# Shaping a minibinder against osmotically inducible protein C

The surface covered in this study lay mostly toward the C-terminal end of osmotically inducible protein C, where strands, loops and short stretches of helix offered a mixture of charged, polar and hydrophobic side chains. The binder was a 79-residue miniprotein with three helices. Every structure and every verdict on binding here came from computation, and none from experiment.

Target sequence: METFMGKDLEEGPTLKTLRATSFRHRAYSSKIAIRDFSFLIDEPEKLGGENNAPTPMEYVIGALNGCFAVTIELLSEQYGGELQSLEILSEGTIDHRGLFGTAKVSPHFQWVKVGITISIKINRISRKQFEQLSTERCPVYNLIKDSGARTDVTWSWNVK

Starting binder sequence: MSSSSGKKLTPEERAAVIKEKDEAQDKFDEAMDSAEAVLKEKYGLDNMVGLSEEEIEKILGPEFFKAFKEVVDLQNLLQ

Predicted starting complex, target first:
Amino acid sequence: METFMGKDLEEGPTLKTLRATSFRHRAYSSKIAIRDFSFLIDEPEKLGGENNAPTPMEYVIGALNGCFAVTIELLSEQYGGELQSLEILSEGTIDHRGLFGTAKVSPHFQWVKVGITISIKINRISRKQFEQLSTERCPVYNLIKDSGARTDVTWSWNVK
Amino acid sequence: MSSSSGKKLTPEERAAVIKEKDEAQDKFDEAMDSAEAVLKEKYGLDNMVGLSEEEIEKILGPEFFKAFKEVVDLQNLLQ
């Protein structure tokens, strides 16, 4: 039986553990190590950082884009599609009063908007079903949605 | 189609091709919806994965892939 996009399809549960290690770099800044990769997290100067790297919440929005992209690649492979281009623009809104504890609001995203522009040759699944499966299977999107954040995903099937 | 000579469409020509692609895509979406309904009801199939093009054409006729080809041709103009 052939594997799907290099992943084996297995019966029963398959669990994978992902790990990150971090070290304080400067006030509000951390160096993150994941396997052989590393990156910095920082904050804007008004919050005490040096603005030398994205904030933690900005990395979550970036990871959302990456997670949609991987999910869409997997769906394209599953349905015999040929993905030609993919552009994702996301924004997330936070209320810093939640982080600072100065108001009774959730510290996670209040809402997240995702705009997906895609060009793909695919004829084994409808656009409506492709969109539905993309959101159902995207792990980071579901983390955000299940947190209670308001979400809005908009698709464009014509590149500009 | 526009009078453009290939890969470099003006913005106006590009907008016209997008409009034609949207129309062709709507027609193919209708064909896909009908196809999935037929496959589910008559053959017990939840999707088209695993069907050859020959099998799909036998079940649905030549119009399915003709409609898809129209979409692909217009999409290629936009690349």

The site took in the target's Gln78, Tyr79 and Gln84, the stretch from Ser119 to Gln129, and the tail from Trp157 to Lys160. The starting binder could not be placed on the target with confidence. In each round, a script introduced mutations into the template, meaning the best design so far, and the variant was compared with it.

## Round 1: D22V and L51F

D22V and L51F in the binder weakened predicted binding to the target. The first removed a negative charge from helix 1, and the second put an aromatic ring in a loop. Neither design had a reliable pose, so no contact could explain the decline, and the starting design remained the template.

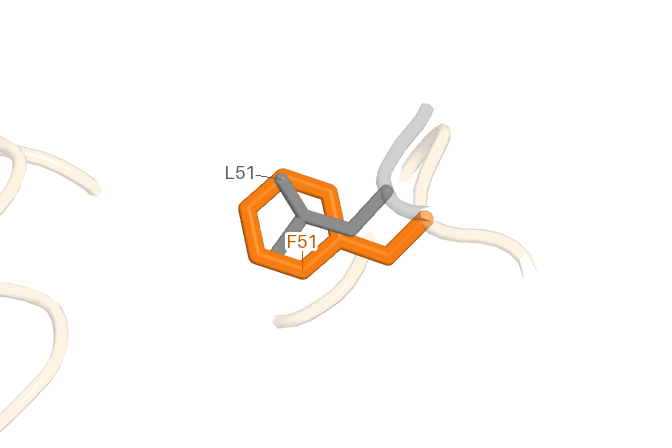
L51F, with the old binder laid onto the new pose and no target residue near enough to draw; close-ups show old side chains in gray, new ones in orange and target residues in blue. Dashes in these pictures mark polar contacts in a single prediction; only those that persist from model to model count as bonds in the text.

## Round 2: I18S and S52W

Here is what I18S and S52W did to this binder: they lowered its predicted affinity. A hydrophobic side chain in helix 1 became small and polar, while a loop serine became bulky tryptophan. With the pose still uncertain, neither could be singled out, and both were dropped.

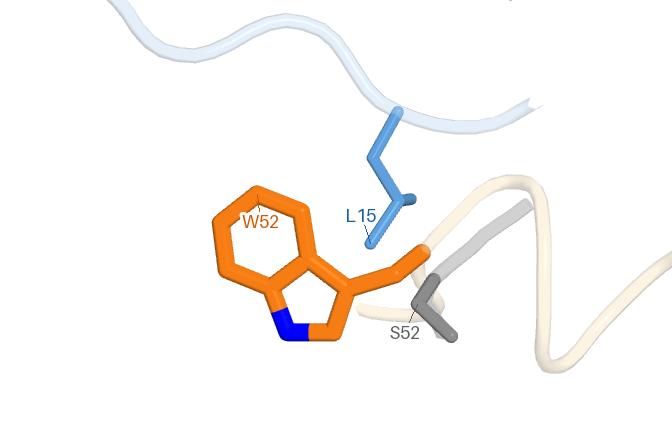
S52W and the target's Leu15, with the old binder laid onto the new pose.

## Round 3: Q75D

As a result of Q75D, computed affinity decreased. This mutation shortened a side chain in helix 3 and gave it a negative charge. It was unfavorable in this background, although no dependable interface was available to show why. The template kept Gln75.

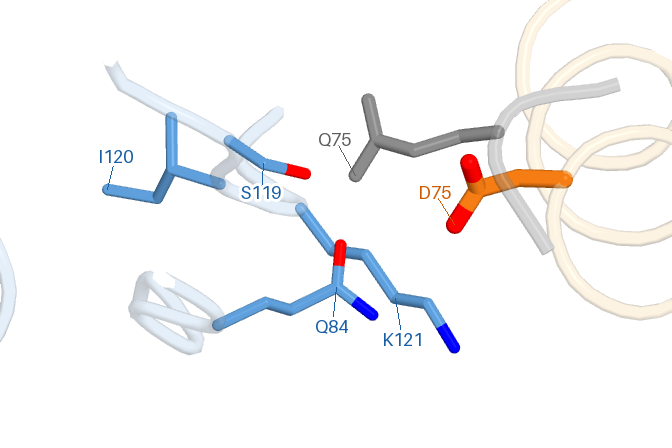
Q75D with the target's Gln84, Ser119, Ile120 and Lys121.

## Round 4: R14W and F68T

The binder bearing R14W and F68T was predicted to stick to the target less well than the template. Helix 1 traded a positive charge for a large ring, and helix 3 lost a ring for a small, branched side chain. The placement stayed unresolved, and neither mutation was kept.

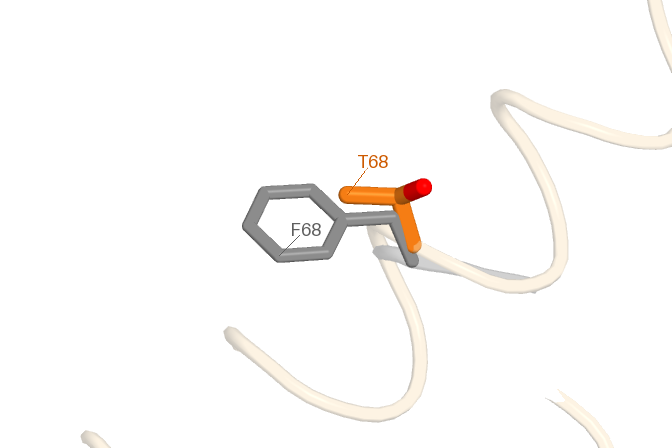
F68T, with the old binder laid onto the new pose and no target residue within drawing range.

## Round 5: F28M and L51A

Relative to the template, F28M and L51A made a poorer predicted binder. Flexible methionine replaced a rigid ring in helix 1, and the loop leucine was trimmed to a methyl group. Both reduced hydrophobic bulk, but without a trustworthy pose that could not be tied to the result. The pair was discarded.

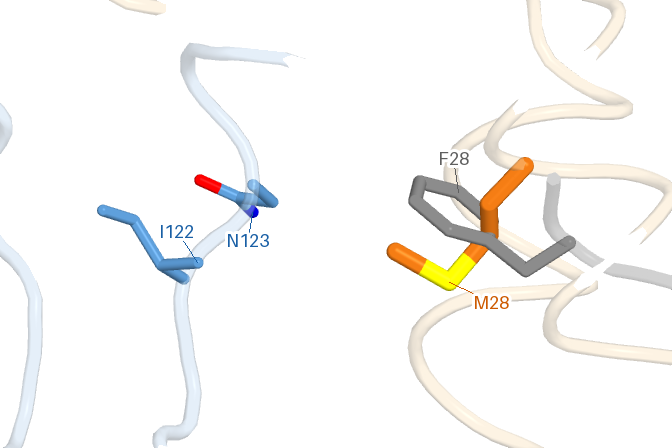
F28M with the target's Ile122 and Asn123.

## Round 6: R14Q

R14Q in the binder weakened modelled binding. Glutamine kept this helix 1 position polar but removed its charge and some of its reach. The comparison favored arginine, with no reliable contacts to say why, and the template stood.

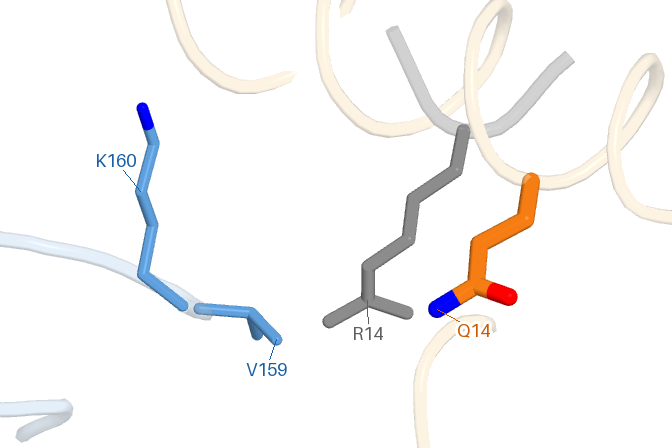
R14Q with the target's Val159 and Lys160.

## Round 7: D22E, A24L and F68Y

Together, D22E, A24L and F68Y raised predicted affinity, and a confident pose emerged. In helix 1, the binder's Glu22 formed a salt bridge with the target's Arg127 and packed against its Val159. In helix 3, Tyr68 made a hydrogen bond to the target's Arg124. Leu24, also in helix 1, had no lasting contact with the target.

Glutamate reaches one carbon farther than aspartate, and tyrosine adds a hydroxyl that phenylalanine lacks, so each plausibly suited its arginine partner. The mutations arrived together, however, and the credit could not be divided. All three entered the template.

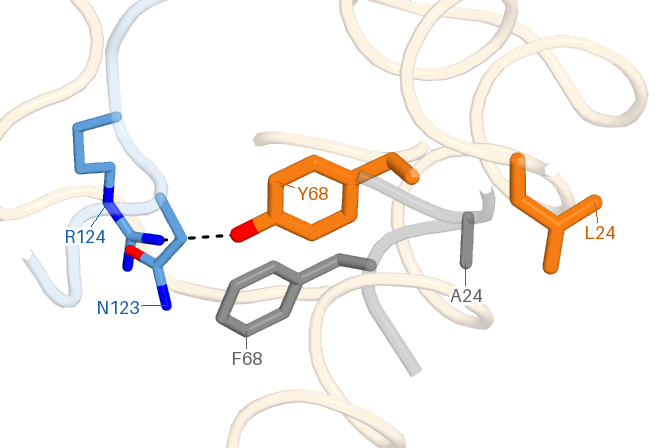
F68Y and A24L with the target's Asn123 and Arg124, the old binder laid onto the new pose.

## Round 8: M32T and E36N

With M32T and E36N, both in helix 1, predicted affinity decreased, and the pose became uncertain again. The binder's Met32 had rested against the target's Arg124, Ile125 and Ser126, whereas Glu36 had only grazed the target's Gln129. Short, branched threonine probably could not cover the same surface as methionine, though that change was never tested alone. The template was retained.

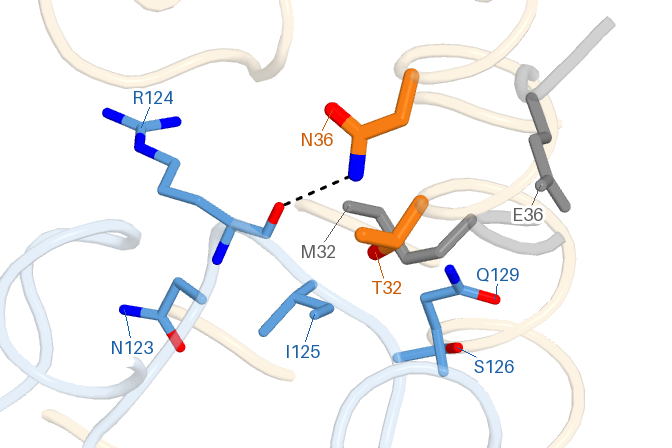
M32T and E36N with the target's Asn123, Arg124, Ile125, Ser126 and Gln129.

## Round 9: R14F, V49A and V72L

The binder bearing R14F, V49A and V72L was expected to stick far less well than the template, and it lost its defined pose. Arg14 in helix 1 had hydrogen-bonded to the backbone of the target's Lys160. Val49, in a loop, had packed on the target's Tyr79 and Arg124, and Val72 in helix 3 on its Asn123.

Phenylalanine cannot supply that side-chain hydrogen bond, alanine offers less packing surface, and leucine needs more room. Any of these might have mattered, and none was carried forward.

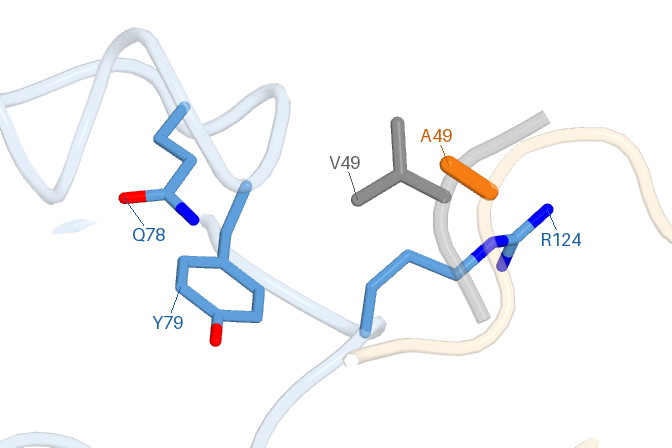
V49A with the target's Gln78, Tyr79 and Arg124, the variant laid onto the earlier design's pose.

## Round 10: Q79F

Relative to the template, Q79F made a better predicted binder. At the binder's C-terminus, glutamine had packed only against the target's Lys121. Phenylalanine kept that contact and extended it to Gln84, Ile120 and Val159. A broad ring likely suited this patch because it could lie against both hydrophobic residues and the carbon portions of polar ones.

Nearby, the binder's Asn76 gained a hydrogen bond to Lys121, and its Leu78 settled against Val159. In exchange, the binder's Glu22 lost its packing on Val159, and its Gln25 lost a hydrogen bond to the target's Arg127. Phe79 joined the template.

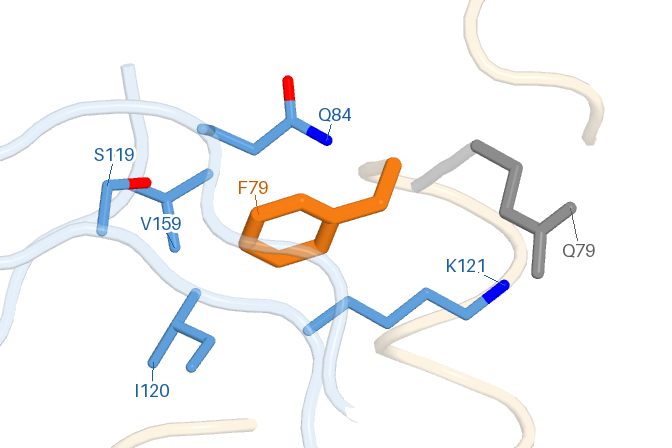
Q79F with the target's Gln84, Ser119, Ile120, Lys121 and Val159.

## Round 11: V49I

V49I in the binder left predicted binding about as it was. The loop valine had packed on the target's Tyr79, and the larger isoleucine reached Gln78 as well. The position evidently had room for another carbon, but the added contact brought no clear benefit. Val49 stayed.

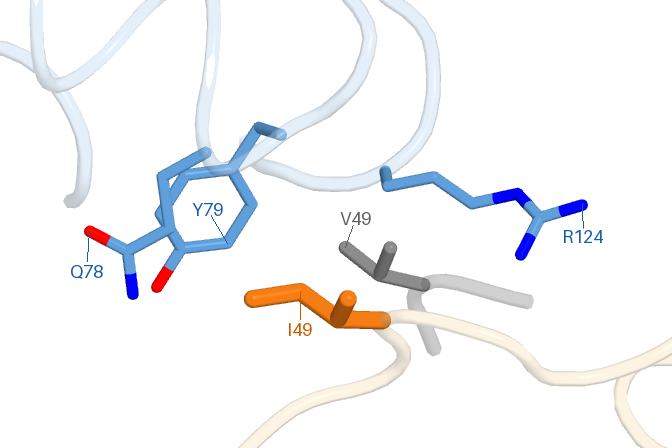
V49I with the target's Gln78, Tyr79 and Arg124.

## Round 12: N47Q

Here is what N47Q did: it sharply lowered computed affinity. The binder's Asn47 had packed on the target's Tyr79, and with glutamine there the binder could no longer be placed reliably. The two side chains carry the same amide and differ by one methylene, which suggested that length or local loop shape was critical. The template kept asparagine.

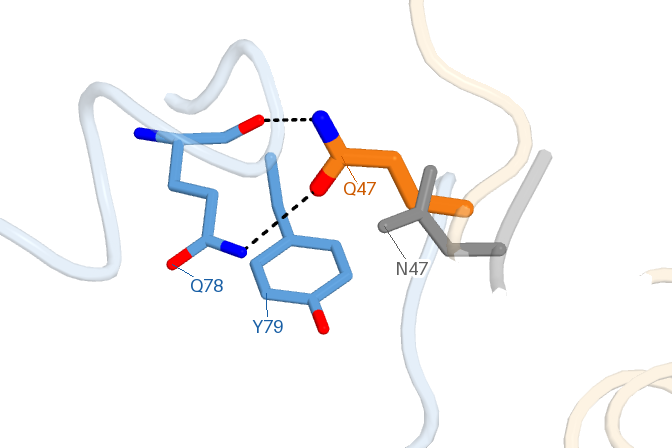
N47Q with the target's Gln78 and Tyr79.

## Round 13: E53F and N76D

As a result of E53F and N76D, predicted affinity increased. In helix 3, Asn76's hydrogen bond to the target's Lys121 became a salt bridge from Asp76. In helix 2, Glu53 had made no steady contact, and Phe53 only brushed the target's Arg124. The binder's Tyr68 also gained a hydrogen bond to the backbone of the target's Asn123.

Aspartate matches asparagine in size while complementing lysine's charge, making it an appealing but unproven explanation. Both mutations were adopted.

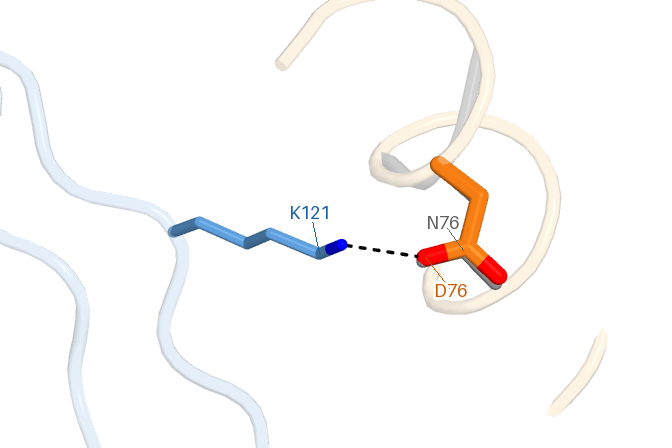
N76D with the target's Lys121.

## Round 14: E20L, E36D and Q75D

The binder bearing E20L, E36D and Q75D was predicted to stick better than the template, and it took the template's place. In helix 1, position 20 stayed clear of the target, while Asp36 hydrogen-bonded to the target's Gln129, which Glu36 had scarcely reached. In helix 3, Asp75 kept Gln75's packing on the target's Lys121 but gave up a hydrogen bond to the backbone of Ile122.

Q75D alone had been unfavorable in round 3. Its effect may have depended on the background, or its companions may have outweighed a cost.

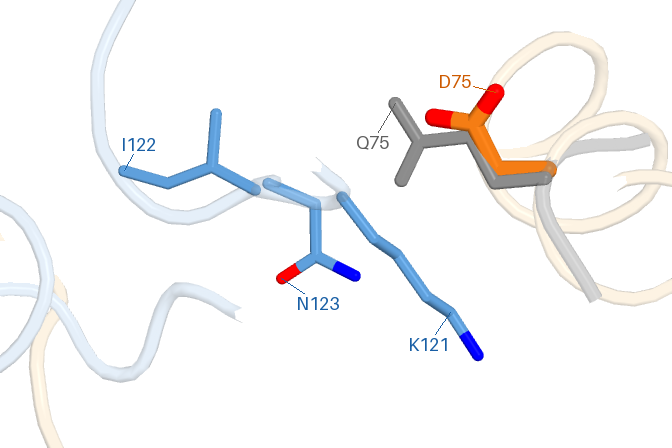
Q75D with the target's Lys121, Ile122 and Asn123.

## Round 15: F64R and F65Y

Relative to the template, F64R and F65Y made a better binder by computation. Both made helix 3 more polar, yet neither position touched the target steadily before or after. The contacts therefore did not explain the gain, which may have been indirect. Both mutations were carried forward.

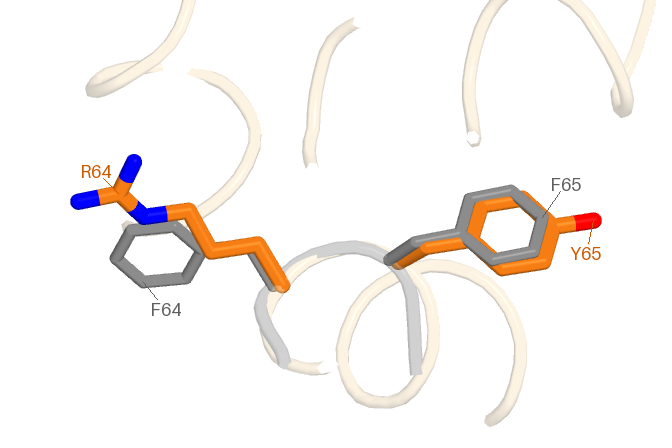
F64R and F65Y, with no target residue close enough to be drawn.

## Round 16: D36M, V72D and F79Q

D36M, V72D and F79Q in the binder greatly weakened predicted binding, and the pose shifted. Asp36, by then only skimming the target's Gln129, gave way to a methionine packed on Ile125. Asp72 replaced valine's packing on the target's Asn123 with a hydrogen bond. Gln79 retained the target's Lys121 but lost Gln84, Ile120 and Val159.

The binder's Met48 gained packing and a backbone-to-backbone hydrogen bond with the target's Arg124, and the backbone of Asp75 bonded to Lys121. However, the binder's Glu22 lost its salt bridge to the target's Arg127, while Asp29 lost its packing on Ser126 and its bond to the Arg127 backbone. Round 10 suggested that removing Phe79 contributed, though it need not have explained the whole decline. The variant was set aside.

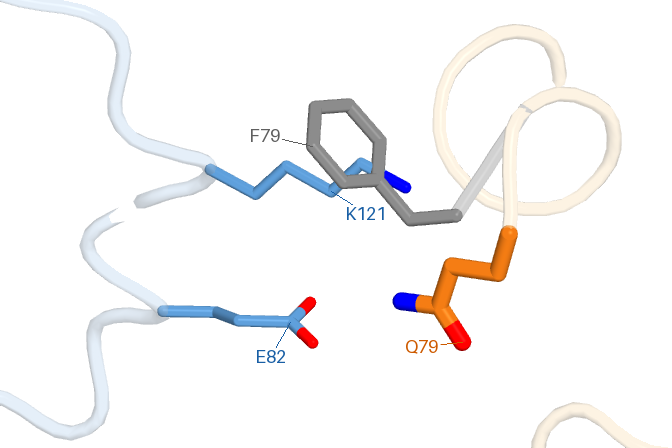
F79Q with the target's Glu82 and Lys121, the old binder laid onto the new pose.

## The resulting design

The best design overall came from round 15 and carried E20L, D22E, A24L, E36D, E53F, F64R, F65Y, Y68 in place of Phe68, Q75D, N76D and Q79F. It had a confidently modelled interface and was predicted to bind far better than the start.

Final binder sequence: MSSSSGKKLTPEERAAVIKLKEELQDKFDEAMDSADAVLKEKYGLDNMVGLSFEEIEKILGPERYKAYKEVVDLDDLLF

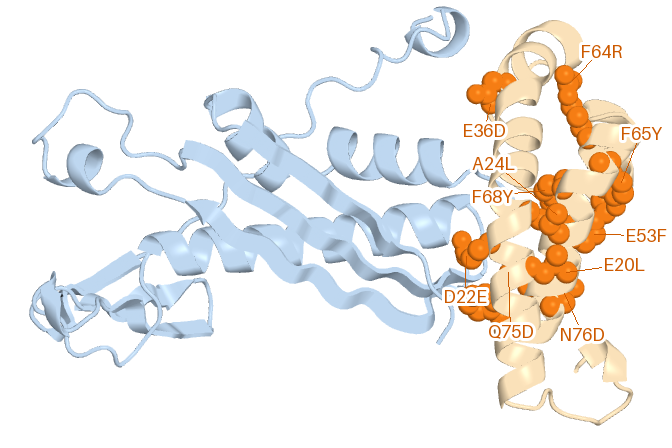
The whole final complex, with the target in pale blue, the binder in pale orange and side chains that differ from the start as orange spheres.

## What this target wants from a binder

The predictions favored an aromatic ring at binder position 79, against the target's Gln84, Ile120, Lys121 and Val159, and short Asn47 beside the target's Tyr79. Single mutations supported both. Binder position 49 accepted either valine or isoleucine.

With less direct evidence, they favored acidic side chains facing the target's positive charges: Glu22 with Arg127, and Asp76 with Lys121. Around the target's loop from Asn123 to Ser126, the preferred binder offered hydrogen bonds from Tyr68 and Asp33 and hydrophobic packing from Phe28, Met32 and Val72. Its Asp29 and Arg14 bonded to the target's backbone at Arg127 and Lys160, respectively.

The changes to avoid were lengthening Asn47, returning Phe79 to glutamine and, more tentatively, replacing Arg14, Met32 or Val72. New contacts were no guarantee of better predicted binding, especially when established ones were lost.